# Designing an antibody Fv against an Lcl C-terminal domain

The target is an Lcl C-terminal domain-containing protein from Gammaproteobacteria, and the sequence here may be a single domain of it. The site consists mostly of strands and loops, with aromatic side chains lying among charged ones.

Target sequence: MPRFIDNDDNTITDTKTGLIWTKNTIAKDVEHEAAEKAVADLDGNWRLPTIEELRELIDYTKLRPAIDTEAFPDTESDWYWTSTPVAEYEDAARWVVYFSLGHVGDYYRDDYACVRAVRAGQ

Starting Fv: VH: QVQLQQSGPRLVRPSQTLSLTCAISGDSDPTKSYVYSWIRQSPSRGLEWLGRTPTKSPSQNDYAVSVKSRITVNPDTSRNQFTLQLNSVTPEDTALYYCARWPRRRSDVPRLFYYWGQGTLVTVSS VL: QSALTQPASVSGSPGQSITISCTGTSSDVFNGYLVSWYQQHPDKAPKVLLYEIDMRFSGVSSRFSGSKSGNTASLTISGLQAEDQADYHCSSHAGIHGYVFGGGTKLTVL

Here is the predicted structure of the unmutated complex.
């Protein structure tokens, strides 16, 4: 069974985690508050991923972007927001994933990053 | 072509406020697509990032931890420039001060310091 | 002390290759994938050479190359020339901790 299943409704099921992802990037170069709004505007029970969830999409065998581009063809080689607060900076900062090189970092909420939404599977 | 031109005093007494200005030319929208930083250089500490212009309202998160209690970086978009204020200086603040530009959005340019001012050597002594 | 450690000096003869290391001393601030390198001649501002480990900035000679192994990034200058004599600084984007620079390396061309 392939790791990623295209559900033919602009969502992807990750069979490793059971999570369902938006196939496409839903917002580009936005502050965290705008990222939350973009996800809230989607129909369904969508949310920003946690750092643990989003880093599971990294394909360390690839670069620029470091992701399975057959499953996620609309992925920017850029930073993507998570909902996970950075310890000691919980009001100000969130963890982010860099899909250019497959790396984890931290951003202030008024920095700019891209957005991919996730929801629980069945 | 972007140019960063610095101005300000070269001698400041201890306990006073160091104030420097960086004027930006050749950029039609400098505060929207870019963030501007102050970086200083001394023989003992090398290059040291101090802080940046705010993206919205001023925030303590715009400044390096080592100086955040004493520093303010203020944009002046009407004059296409920004300033550094470093309060309560000591001789340890003697350094060559640079302003430099950082792209806010990756889609236009790589996120790095490509454009630098000419540098201003500031001595703090009585 | 800087969170990025560089040798204080390196030297080489014209035509040789030299390598300057940049090693992270704290995982909290070292981002091994976001290392940039700057060249600084005397009385001049730093000038960018490489970013994202091995990407050359526009107009930078292919004699300059970068690599990474573990917590160490490296700048290699091949075909060393007299004008390469300068200070070299590595940097990393430290996220919410801002930008971190190494202590600098003085390259002497003999």
């Amino acid at each position: 069974m392939p790791r990623f299943i295209d559900n033919d409704d602009n969502t992807i099921t990750d069979t490793k985690t059971g999570l369902i992802w938006t196939k496409n990037t839903i917002a580009k170069d936005v502050e965290h508050e705008a990222a939350e709004k973009a996800v809230a505007d989607l129909d369904g029970n969508w949310r920003l991923p946690t750092i643990e969830e989003l880093r599971e999409l990294i394909d360390y065998t690839k670069l620029r972007p470091a992701i399975d581009t057959e499953a996620f063809p609309d992925t920017e080689s850029d930073w993507y927001w998570t909902s996970t607060p950075v310890a000691e900076y919980e009001d100000a900062a969130r963890w982010v994933v860099y899909f250019s090189l497959g790396h984890v970092g931290d951003y202030y909420r008024d920095d700019y990053a891209c957005v991919r939404a996730v929801r629980a599977g069945q | 072509q972007v140019q960063l031109q610095q101005s300000g005093p070269r001698l400041v007494r201890p306990s006073q406020t160091l104030s420097l200005t960086c004027a930006i030319s050749g950029d039609s929208d400098p505060t929207k697509s870019y963030v501007y930083s102050w970086i200083r250089q001394s023989p003992s500490r090398g290059l040291e990032w101090l802080g940046r212009t705010p993206t919205k309202s001023p925030s303590q998160n715009d400044y390096a931890v080592s100086v955040k209690s004493r520093i303010t970086v203020n944009p002046d978009t009407s004059r296409n420039q920004f300033t550094l204020q470093l309060n309560s200086v000591t001789p340890e603040d003697t350094a060559l001060y640079y302003c430099a530009r950082w792209p806010r959005r990756r889609s236009d340019v790589p996120r790095l310091f490509y454009y630098w001012g000419q540098g201003t050597l500031v001595t703090v002594s009585s | 002390q800087s969170a990025l450690t560089q040798p204080a000096s390196v030297s080489g003869s014209p035509g040789q290759s030299i390598t300057i290391s940049c090693t992270g001393t704290s995982s909290d601030v070292f981002n091994g994938y976001l290392v940039s390198w700057y060249q600084q001649h005397p009385d001049k501002a730093p000038k960018v050479l490489l970013y994202e480990i091995d990407m050359r900035f526009s107009g930078v000679s292919s004699r300059f190359s970068g690599s990474k192994s573990g917590n160490t990034a490296s700048l290699t200058i091949s075909g060393l020339q007299a004008e390469d004599q300068a200070d070299y600084h590595c940097s990393s984007h430290a996220g919410i901790h801002g930008y971190v620079f190494g202590g600098g390396t003085k390259l002497t061309v003999l």

All structures and outcomes here are computed predictions, plausible but never checked by measurement. Numbering runs sequentially along each chain rather than by an antibody scheme. Binder residues are marked VH or VL, and unmarked residues belong to the target. The baseline is the best design so far.

1. What does VH p.Thr55Asn/VH p.Arg106Gln/VL p.Asp54Trp do? Predicted binding is about the same. VH Gln106 gives up a hydrogen bond to Tyr98 and rests against Asp78, while VH Asn55 bonds to the Asp110 backbone. In CDR-L2, VL Trp54 trades a salt bridge with Arg64 for packing against Leu63, Arg64 and Leu101. Gains and losses may cancel, and the starting design remains the baseline.

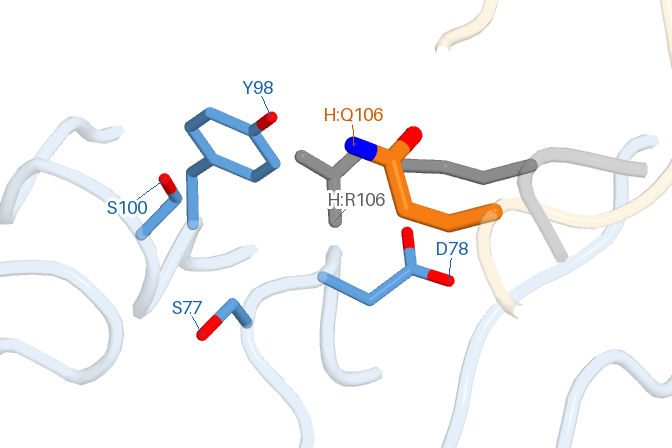
VH p.Arg106Gln is shown with the old side chain gray, the new one orange, and target residues including Asp78 and Tyr98 blue. Throughout, dashed lines are the polar contacts of just the one model drawn; the description keeps to bonds found in a majority of the models.

2. How does VH p.Gln60His/VL p.Leu34Ile fare? It is a better predicted binder, and both mutations join the baseline. In CDR-H2, VH His60 grazes Ala92 and Tyr108, where glutamine has no steady contact. VL Ile34 keeps leucine's packing against Trp79 and Tyr98, perhaps fitting these rings better. Elsewhere, VH Arg111 gains a salt bridge with Asp29, and VL Glu52 gains hydrogen bonds to Arg64 and Ser100. Neither mutation can be credited alone.

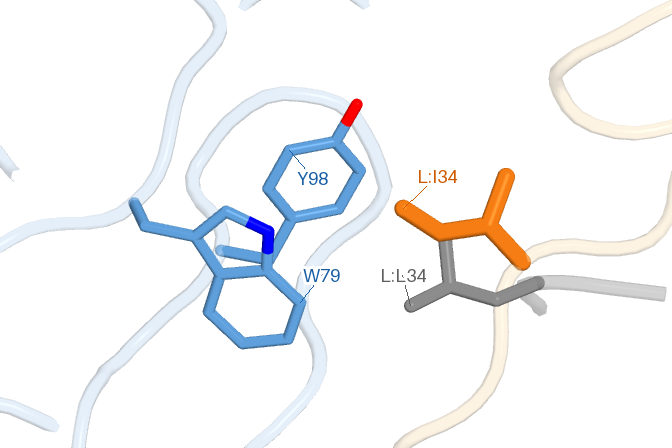
VL p.Leu34Ile appears beside target Trp79 and Tyr98.

3. What follows from VH p.Arg52Pro/p.Arg104Ser/p.Arg111Tyr? Predicted binding is much weaker. In CDR-H3, VH Ser104 loses arginine's hold on Asp110 and Tyr112. VH Tyr111 packs and hydrogen-bonds with Trp79 and Tyr107 but forfeits salt bridges to Asp29 and Asp78. VH Pro52 makes no steady contact, and the pose shifts. Removing so much positive charge beside acidic loops is a likely cause.

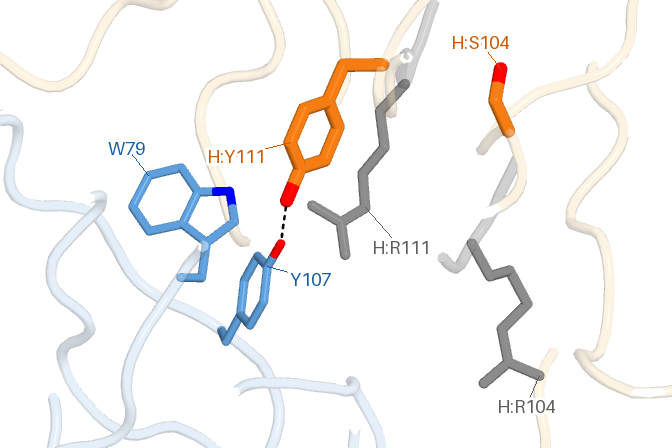
VH p.Arg111Tyr/p.Arg104Ser is drawn with target Trp79 and Tyr107, the old binder overlaid on the new pose.

4. Does VH p.Asn61Phe/VH p.Arg105Glu/VL p.Asn31Asp make a difference? Predicted binding is essentially unchanged, so the baseline stays. VH Phe61 exchanges a backbone hydrogen bond with Tyr108 for broader packing across Tyr89, Ala92 and Tyr108. VH Glu105 still lies against Asp29 and Tyr112 but loses its hydrogen bonds to them, while VL Asp31 keeps a backbone bond to His103. The added packing may offset the polar losses.

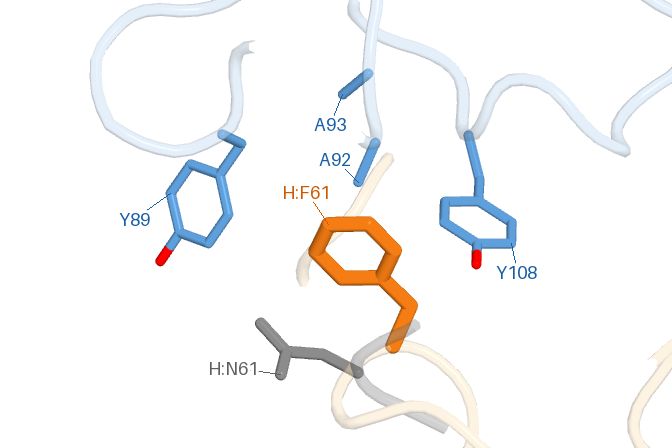
VH p.Asn61Phe is shown among target Tyr89, Ala92, Ala93 and Tyr108.

5. What comes of VH p.Ser107Pro/VL p.His93Trp/VL p.Ala94Ile? The set is predicted to boost binding and is carried into the baseline. In CDR-L3, the larger ring of VL Trp93 packs against Tyr107, which histidine only brushes. VL Ile94 remains marginal at Asp106. VH Pro107 grazes Asp29 and may stiffen CDR-H3, where the salt bridge to Asp29 passes from VH Arg111 to VH Arg105. Aromatic packing and loop shape could both contribute.

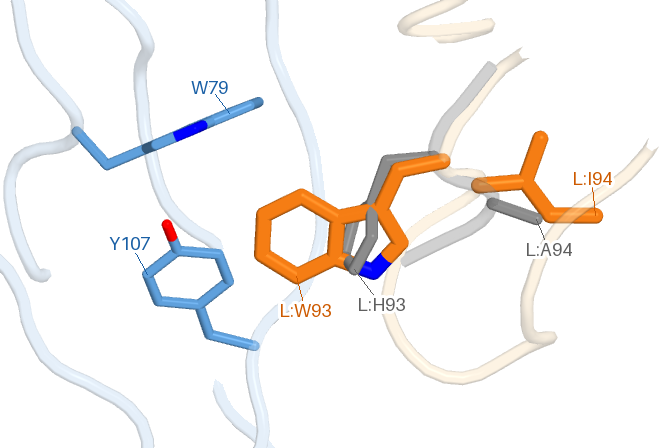
VL p.His93Trp/p.Ala94Ile appears with target Trp79 and Tyr107.

6. How does VH p.Lys32Arg/p.Pro110Arg compare? It is a far poorer predicted binder. VH Arg32 loses a faint contact with Tyr112. VH Arg110, unlike the proline, reaches Tyr107 and forms a salt bridge with Asp111. However, VL Trp93 no longer packs against Tyr107, and VH Arg104 loses its bond to the Asp110 backbone. The new contacts may displace more useful ones.

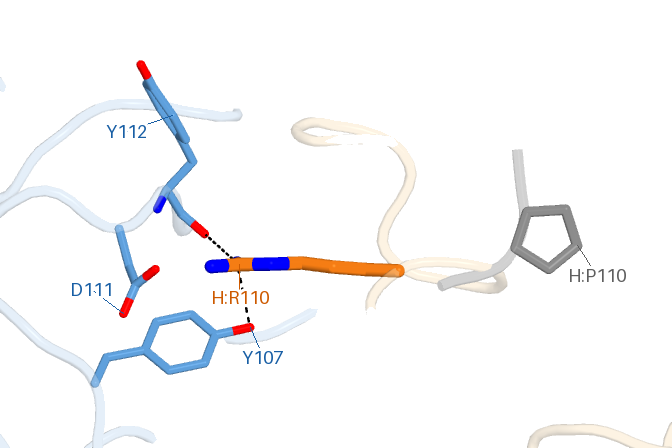
VH p.Pro110Arg is drawn with target Tyr107, Asp111 and Tyr112, the old binder superimposed on the new pose.

7. What about VH p.Lys56Gly/p.Pro110Arg? Predicted binding is weaker. Glycine strips away the VH Lys56 salt bridge with Glu31 and most of its contact with Asp110, while VH Arg110 merely skims Tyr98. VH Asn61 also loses hydrogen bonds to Tyr89 and Tyr108, suggesting a loosened CDR-H2.

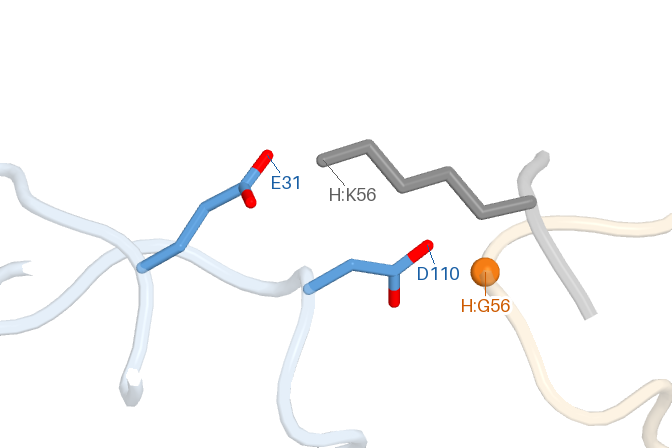
VH p.Lys56Gly is shown near target Glu31 and Asp110.

8. Where does VH p.Asp108Ser/VH p.Pro110Arg/VL p.Met55Gln lead? It is predicted to diminish binding sharply. VL Gln55 preserves the packing against Arg64, and VH Ser108 just reaches Tyr98. VH Arg110 engages Tyr107, while the same VL Trp93 and VH Arg104 contacts vanish as in trial 6. That repetition casts suspicion on the shared mutation.

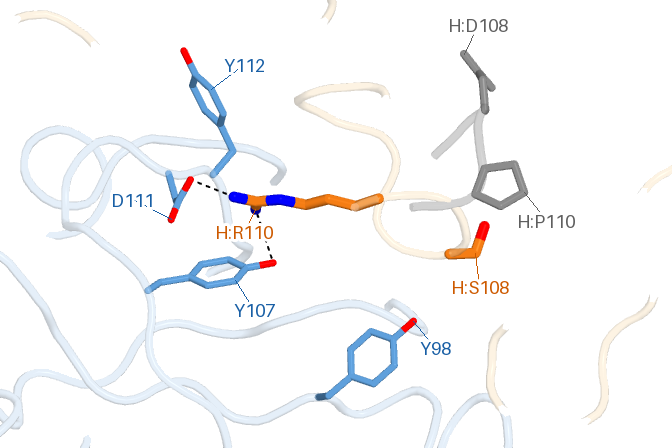
VH p.Pro110Arg/p.Asp108Ser appears with target Tyr98, Tyr107, Asp111 and Tyr112, the old binder overlaid on the new pose.

9. What is the effect of VH p.Arg52Leu/p.Arg106Gln? The result is a much poorer predicted binder. VH Gln106 loses the hydrogen bond to Tyr98, and VH Leu52 loses a light touch on Tyr108. Bonds from VH Lys56, VH Asn61 and VH Arg104 also disappear. Since VH p.Arg106Gln is tolerated in trial 1, albeit in different company, VH Arg52 may matter by supporting its neighbors.

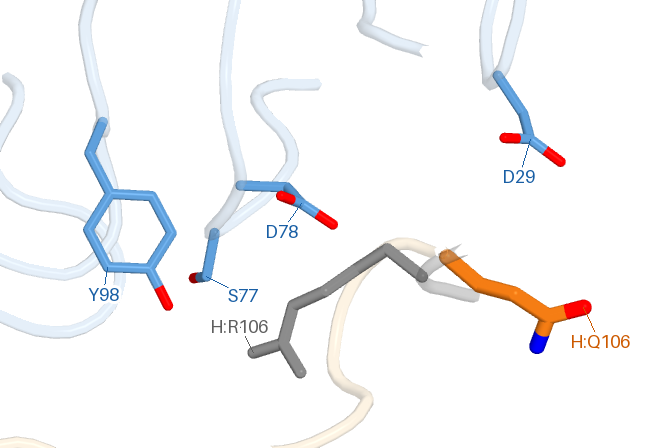
VH p.Arg106Gln is drawn with target Asp29, Ser77, Asp78 and Tyr98.

10. How does VH p.Pro110Arg/VL p.Tyr33Met turn out? The pair is predicted to diminish binding. VL position 33 has no steady contact either way. VH Arg110 forms salt bridges with Asp29 and Asp78 and bonds to Tyr107 and Tyr112, yet VH Arg104 again releases the Asp110 backbone. Every design with this new arginine fares worse, so VH Pro110 may shape the loop, though it is never changed alone.

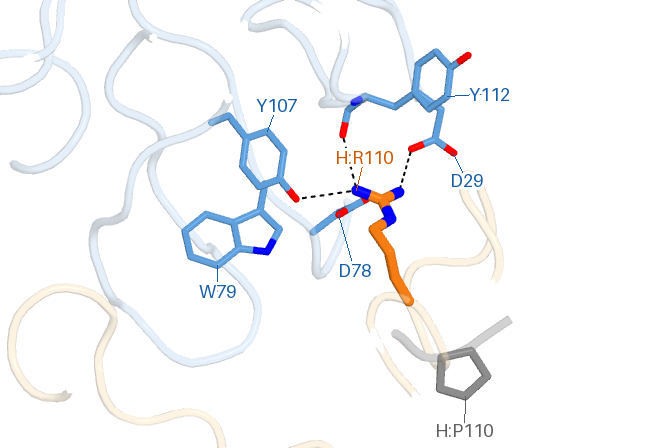
VH p.Pro110Arg is shown among target Asp29, Asp78, Trp79, Tyr107 and Tyr112.

11. What happens with VH p.Arg52Lys/p.Ser57Arg? Predicted binding is far weaker. VH Lys52 still brushes Tyr108, and the light contact of VH position 57 moves from Asp110 to Asp91 and Ala92. VH Asn61 loses its backbone bond with Tyr108, and VH Arg104 its hold on Asp110 and Tyr112. Either charge alone is insufficient at VH position 52, or the bulky VH Arg57 disturbs the loop, or possibly both.

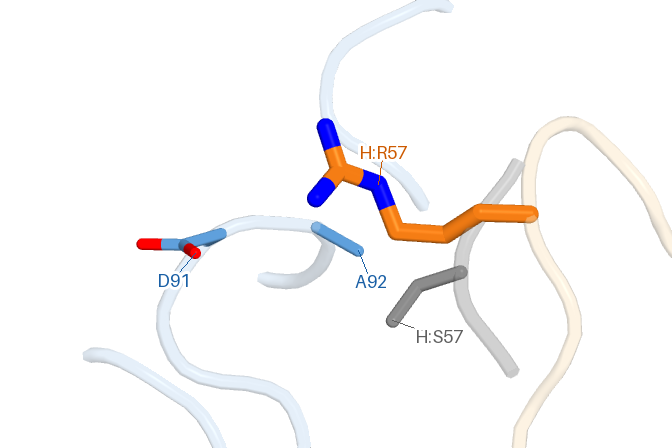
VH p.Ser57Arg appears beside target Asp91 and Ala92, the old binder superimposed on the new pose.

12. What does VH p.Arg104Val/p.Arg106Lys bring? It makes a far poorer predicted binder. The short, nonpolar side chain of VH Val104 cannot bond to the Asp110 backbone and scarcely meets Tyr112. VH Lys106 keeps its charge but loses Tyr98, and several CDR-H2 hydrogen bonds go too. As in trial 3, the reach and hydrogen bonding of VH Arg104 seem hard to replace.

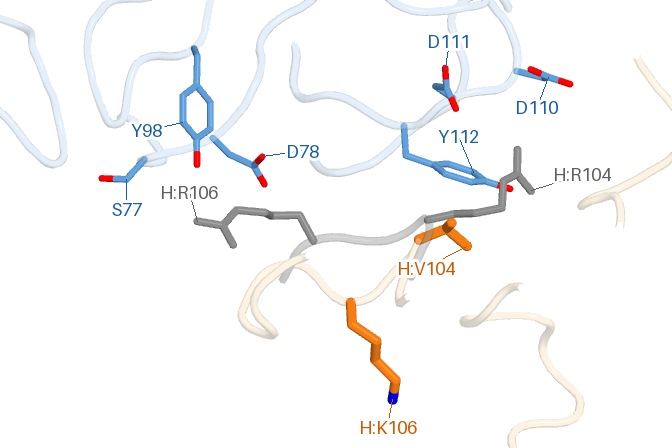
VH p.Arg104Val/p.Arg106Lys is drawn with target residues including Asp78, Tyr98, Asp110 and Tyr112.

13. How does VH p.Thr31Ser/VL p.Tyr33Met/VL p.Gly95Ser perform? Predicted binding is much weaker. VH Ser31 makes no steady contact, VL Met33 grazes His103, and VL Ser95 actually adds hydrogen bonds and packing with Asp106. These contacts do not explain the result. One possibility is that CDR-L3 needs a backbone shape that glycine adopts more easily.

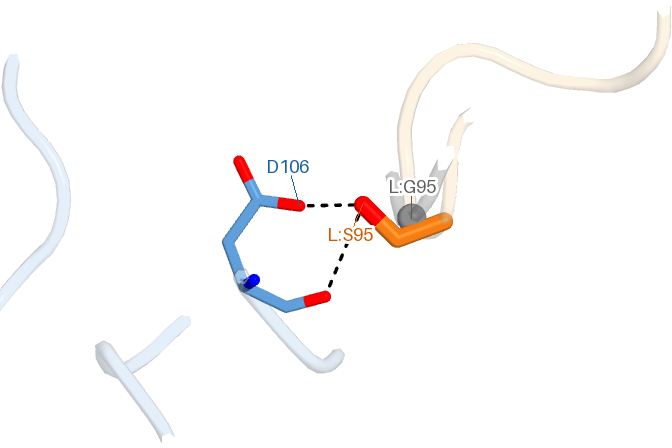
VL p.Gly95Ser is shown next to target Asp106.

14. What results from VH p.Thr55Tyr/VL p.Val29Ile/VL p.Phe30Thr? The combination is predicted to diminish binding greatly. VH Tyr55 lacks the hydrogen bond to Asp110 that the smaller threonine makes, as does asparagine in trial 1, and neighboring CDR-H2 bonds are lost. In CDR-L1, VL Thr30 retains little of phenylalanine's packing against Val104. The new contact between VL Ile29 and Tyr60 apparently cannot compensate.

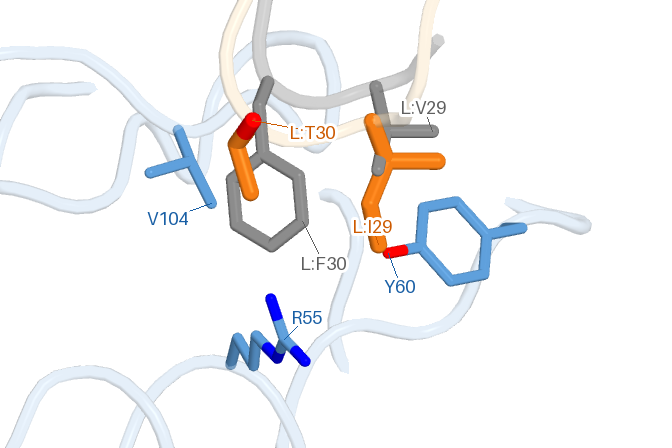
VL p.Phe30Thr/p.Val29Ile appears with target Arg55, Tyr60 and Val104.

15. And VH p.Arg105Tyr/p.Pro107Lys? This is a much poorer predicted binder. VH Tyr105 keeps Tyr112 but loses the packing and salt bridge with Asp29, and VH Lys107 finds no steady partner. Glutamate is tolerated at VH position 105 in trial 4, on an earlier baseline, so lost charge may not be the whole explanation. Tyrosine's bulk or the missing proline could also matter.

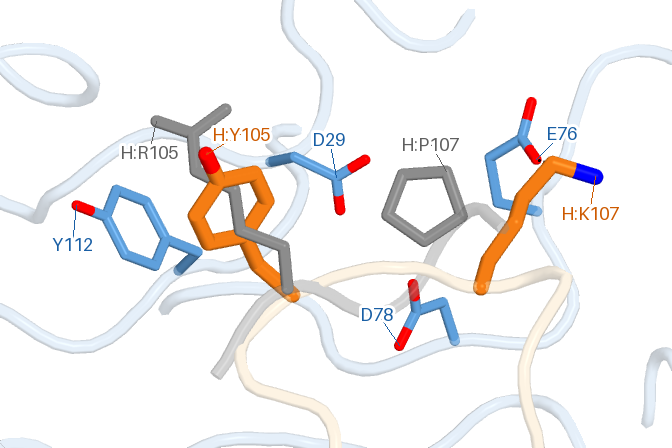
VH p.Arg105Tyr/p.Pro107Lys is drawn with target Asp29, Glu76, Asp78 and Tyr112.

16. What does VH p.Arg105Tyr/VL p.Glu52Val do? Predicted binding is far weaker, and the modelled complex is too uncertain for new contacts to be read. In the baseline, VL Glu52 forms a salt bridge with Arg64 and hydrogen-bonds to Tyr98 and Ser100. A valine side chain can do neither, and tyrosine cannot supply the salt bridge to Asp29, so both mutations may contribute.

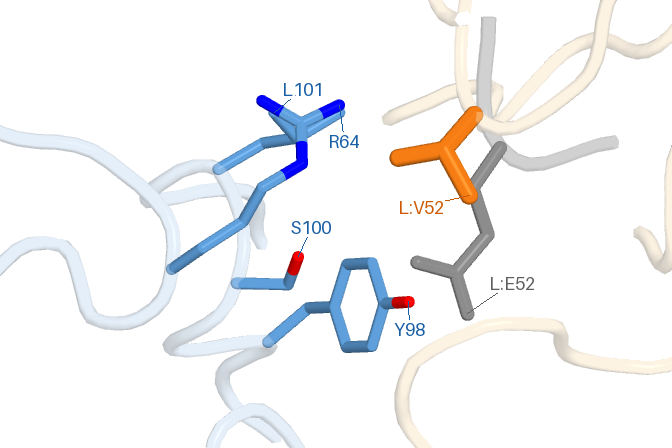
VL p.Glu52Val is shown with target Arg64, Tyr98, Ser100 and Leu101.

The best design overall comes from trial 5 and carries VH p.Gln60His/p.Ser107Pro and VL p.Leu34Ile/p.His93Trp/p.Ala94Ile. It is a far better predicted binder than the start, with a confidently modelled interface.

Final Fv: VH: QVQLQQSGPRLVRPSQTLSLTCAISGDSDPTKSYVYSWIRQSPSRGLEWLGRTPTKSPSHNDYAVSVKSRITVNPDTSRNQFTLQLNSVTPEDTALYYCARWPRRRPDVPRLFYYWGQGTLVTVSS VL: QSALTQPASVSGSPGQSITISCTGTSSDVFNGYIVSWYQQHPDKAPKVLLYEIDMRFSGVSSRFSGSKSGNTASLTISGLQAEDQADYHCSSWIGIHGYVFGGGTKLTVL

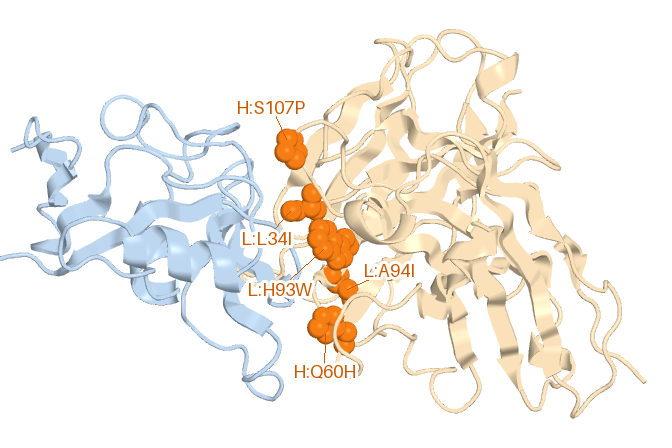
The whole final complex shows the target in pale blue and the binder in pale orange, with side chains that differ from the start as orange spheres.

Against this target, the predictions favor long, basic side chains facing the acidic loops: VH Lys56 at Glu31, VH Arg105 at Asp29, VH Arg111 at Asp78, and VH Arg104 at the Asp110 backbone and Tyr112. Polar VH Thr55, VH His60 and VH Asn61 add hydrogen bonds around Tyr108 and Asp110. The charges reverse at Arg64, which pairs with acidic VL Glu52 and VL Asp54.

On the strands, they favor hydrophobic and aromatic packing: VL Ile34 against Trp79 and Tyr98, VL Trp93 against Tyr107, VL Phe30 against Val104, and VL Ile96 along Asp106 to Tyr108. Although mutations made together leave individual causes uncertain, the predictions argue against stripping the charged anchors, putting bulk at VH position 55, or replacing VH Arg52, VH Pro110 or VL Gly95. Those last residues hardly contact the target but may hold the loops in place, and extra contacts bring no predicted benefit when they cost more useful ones.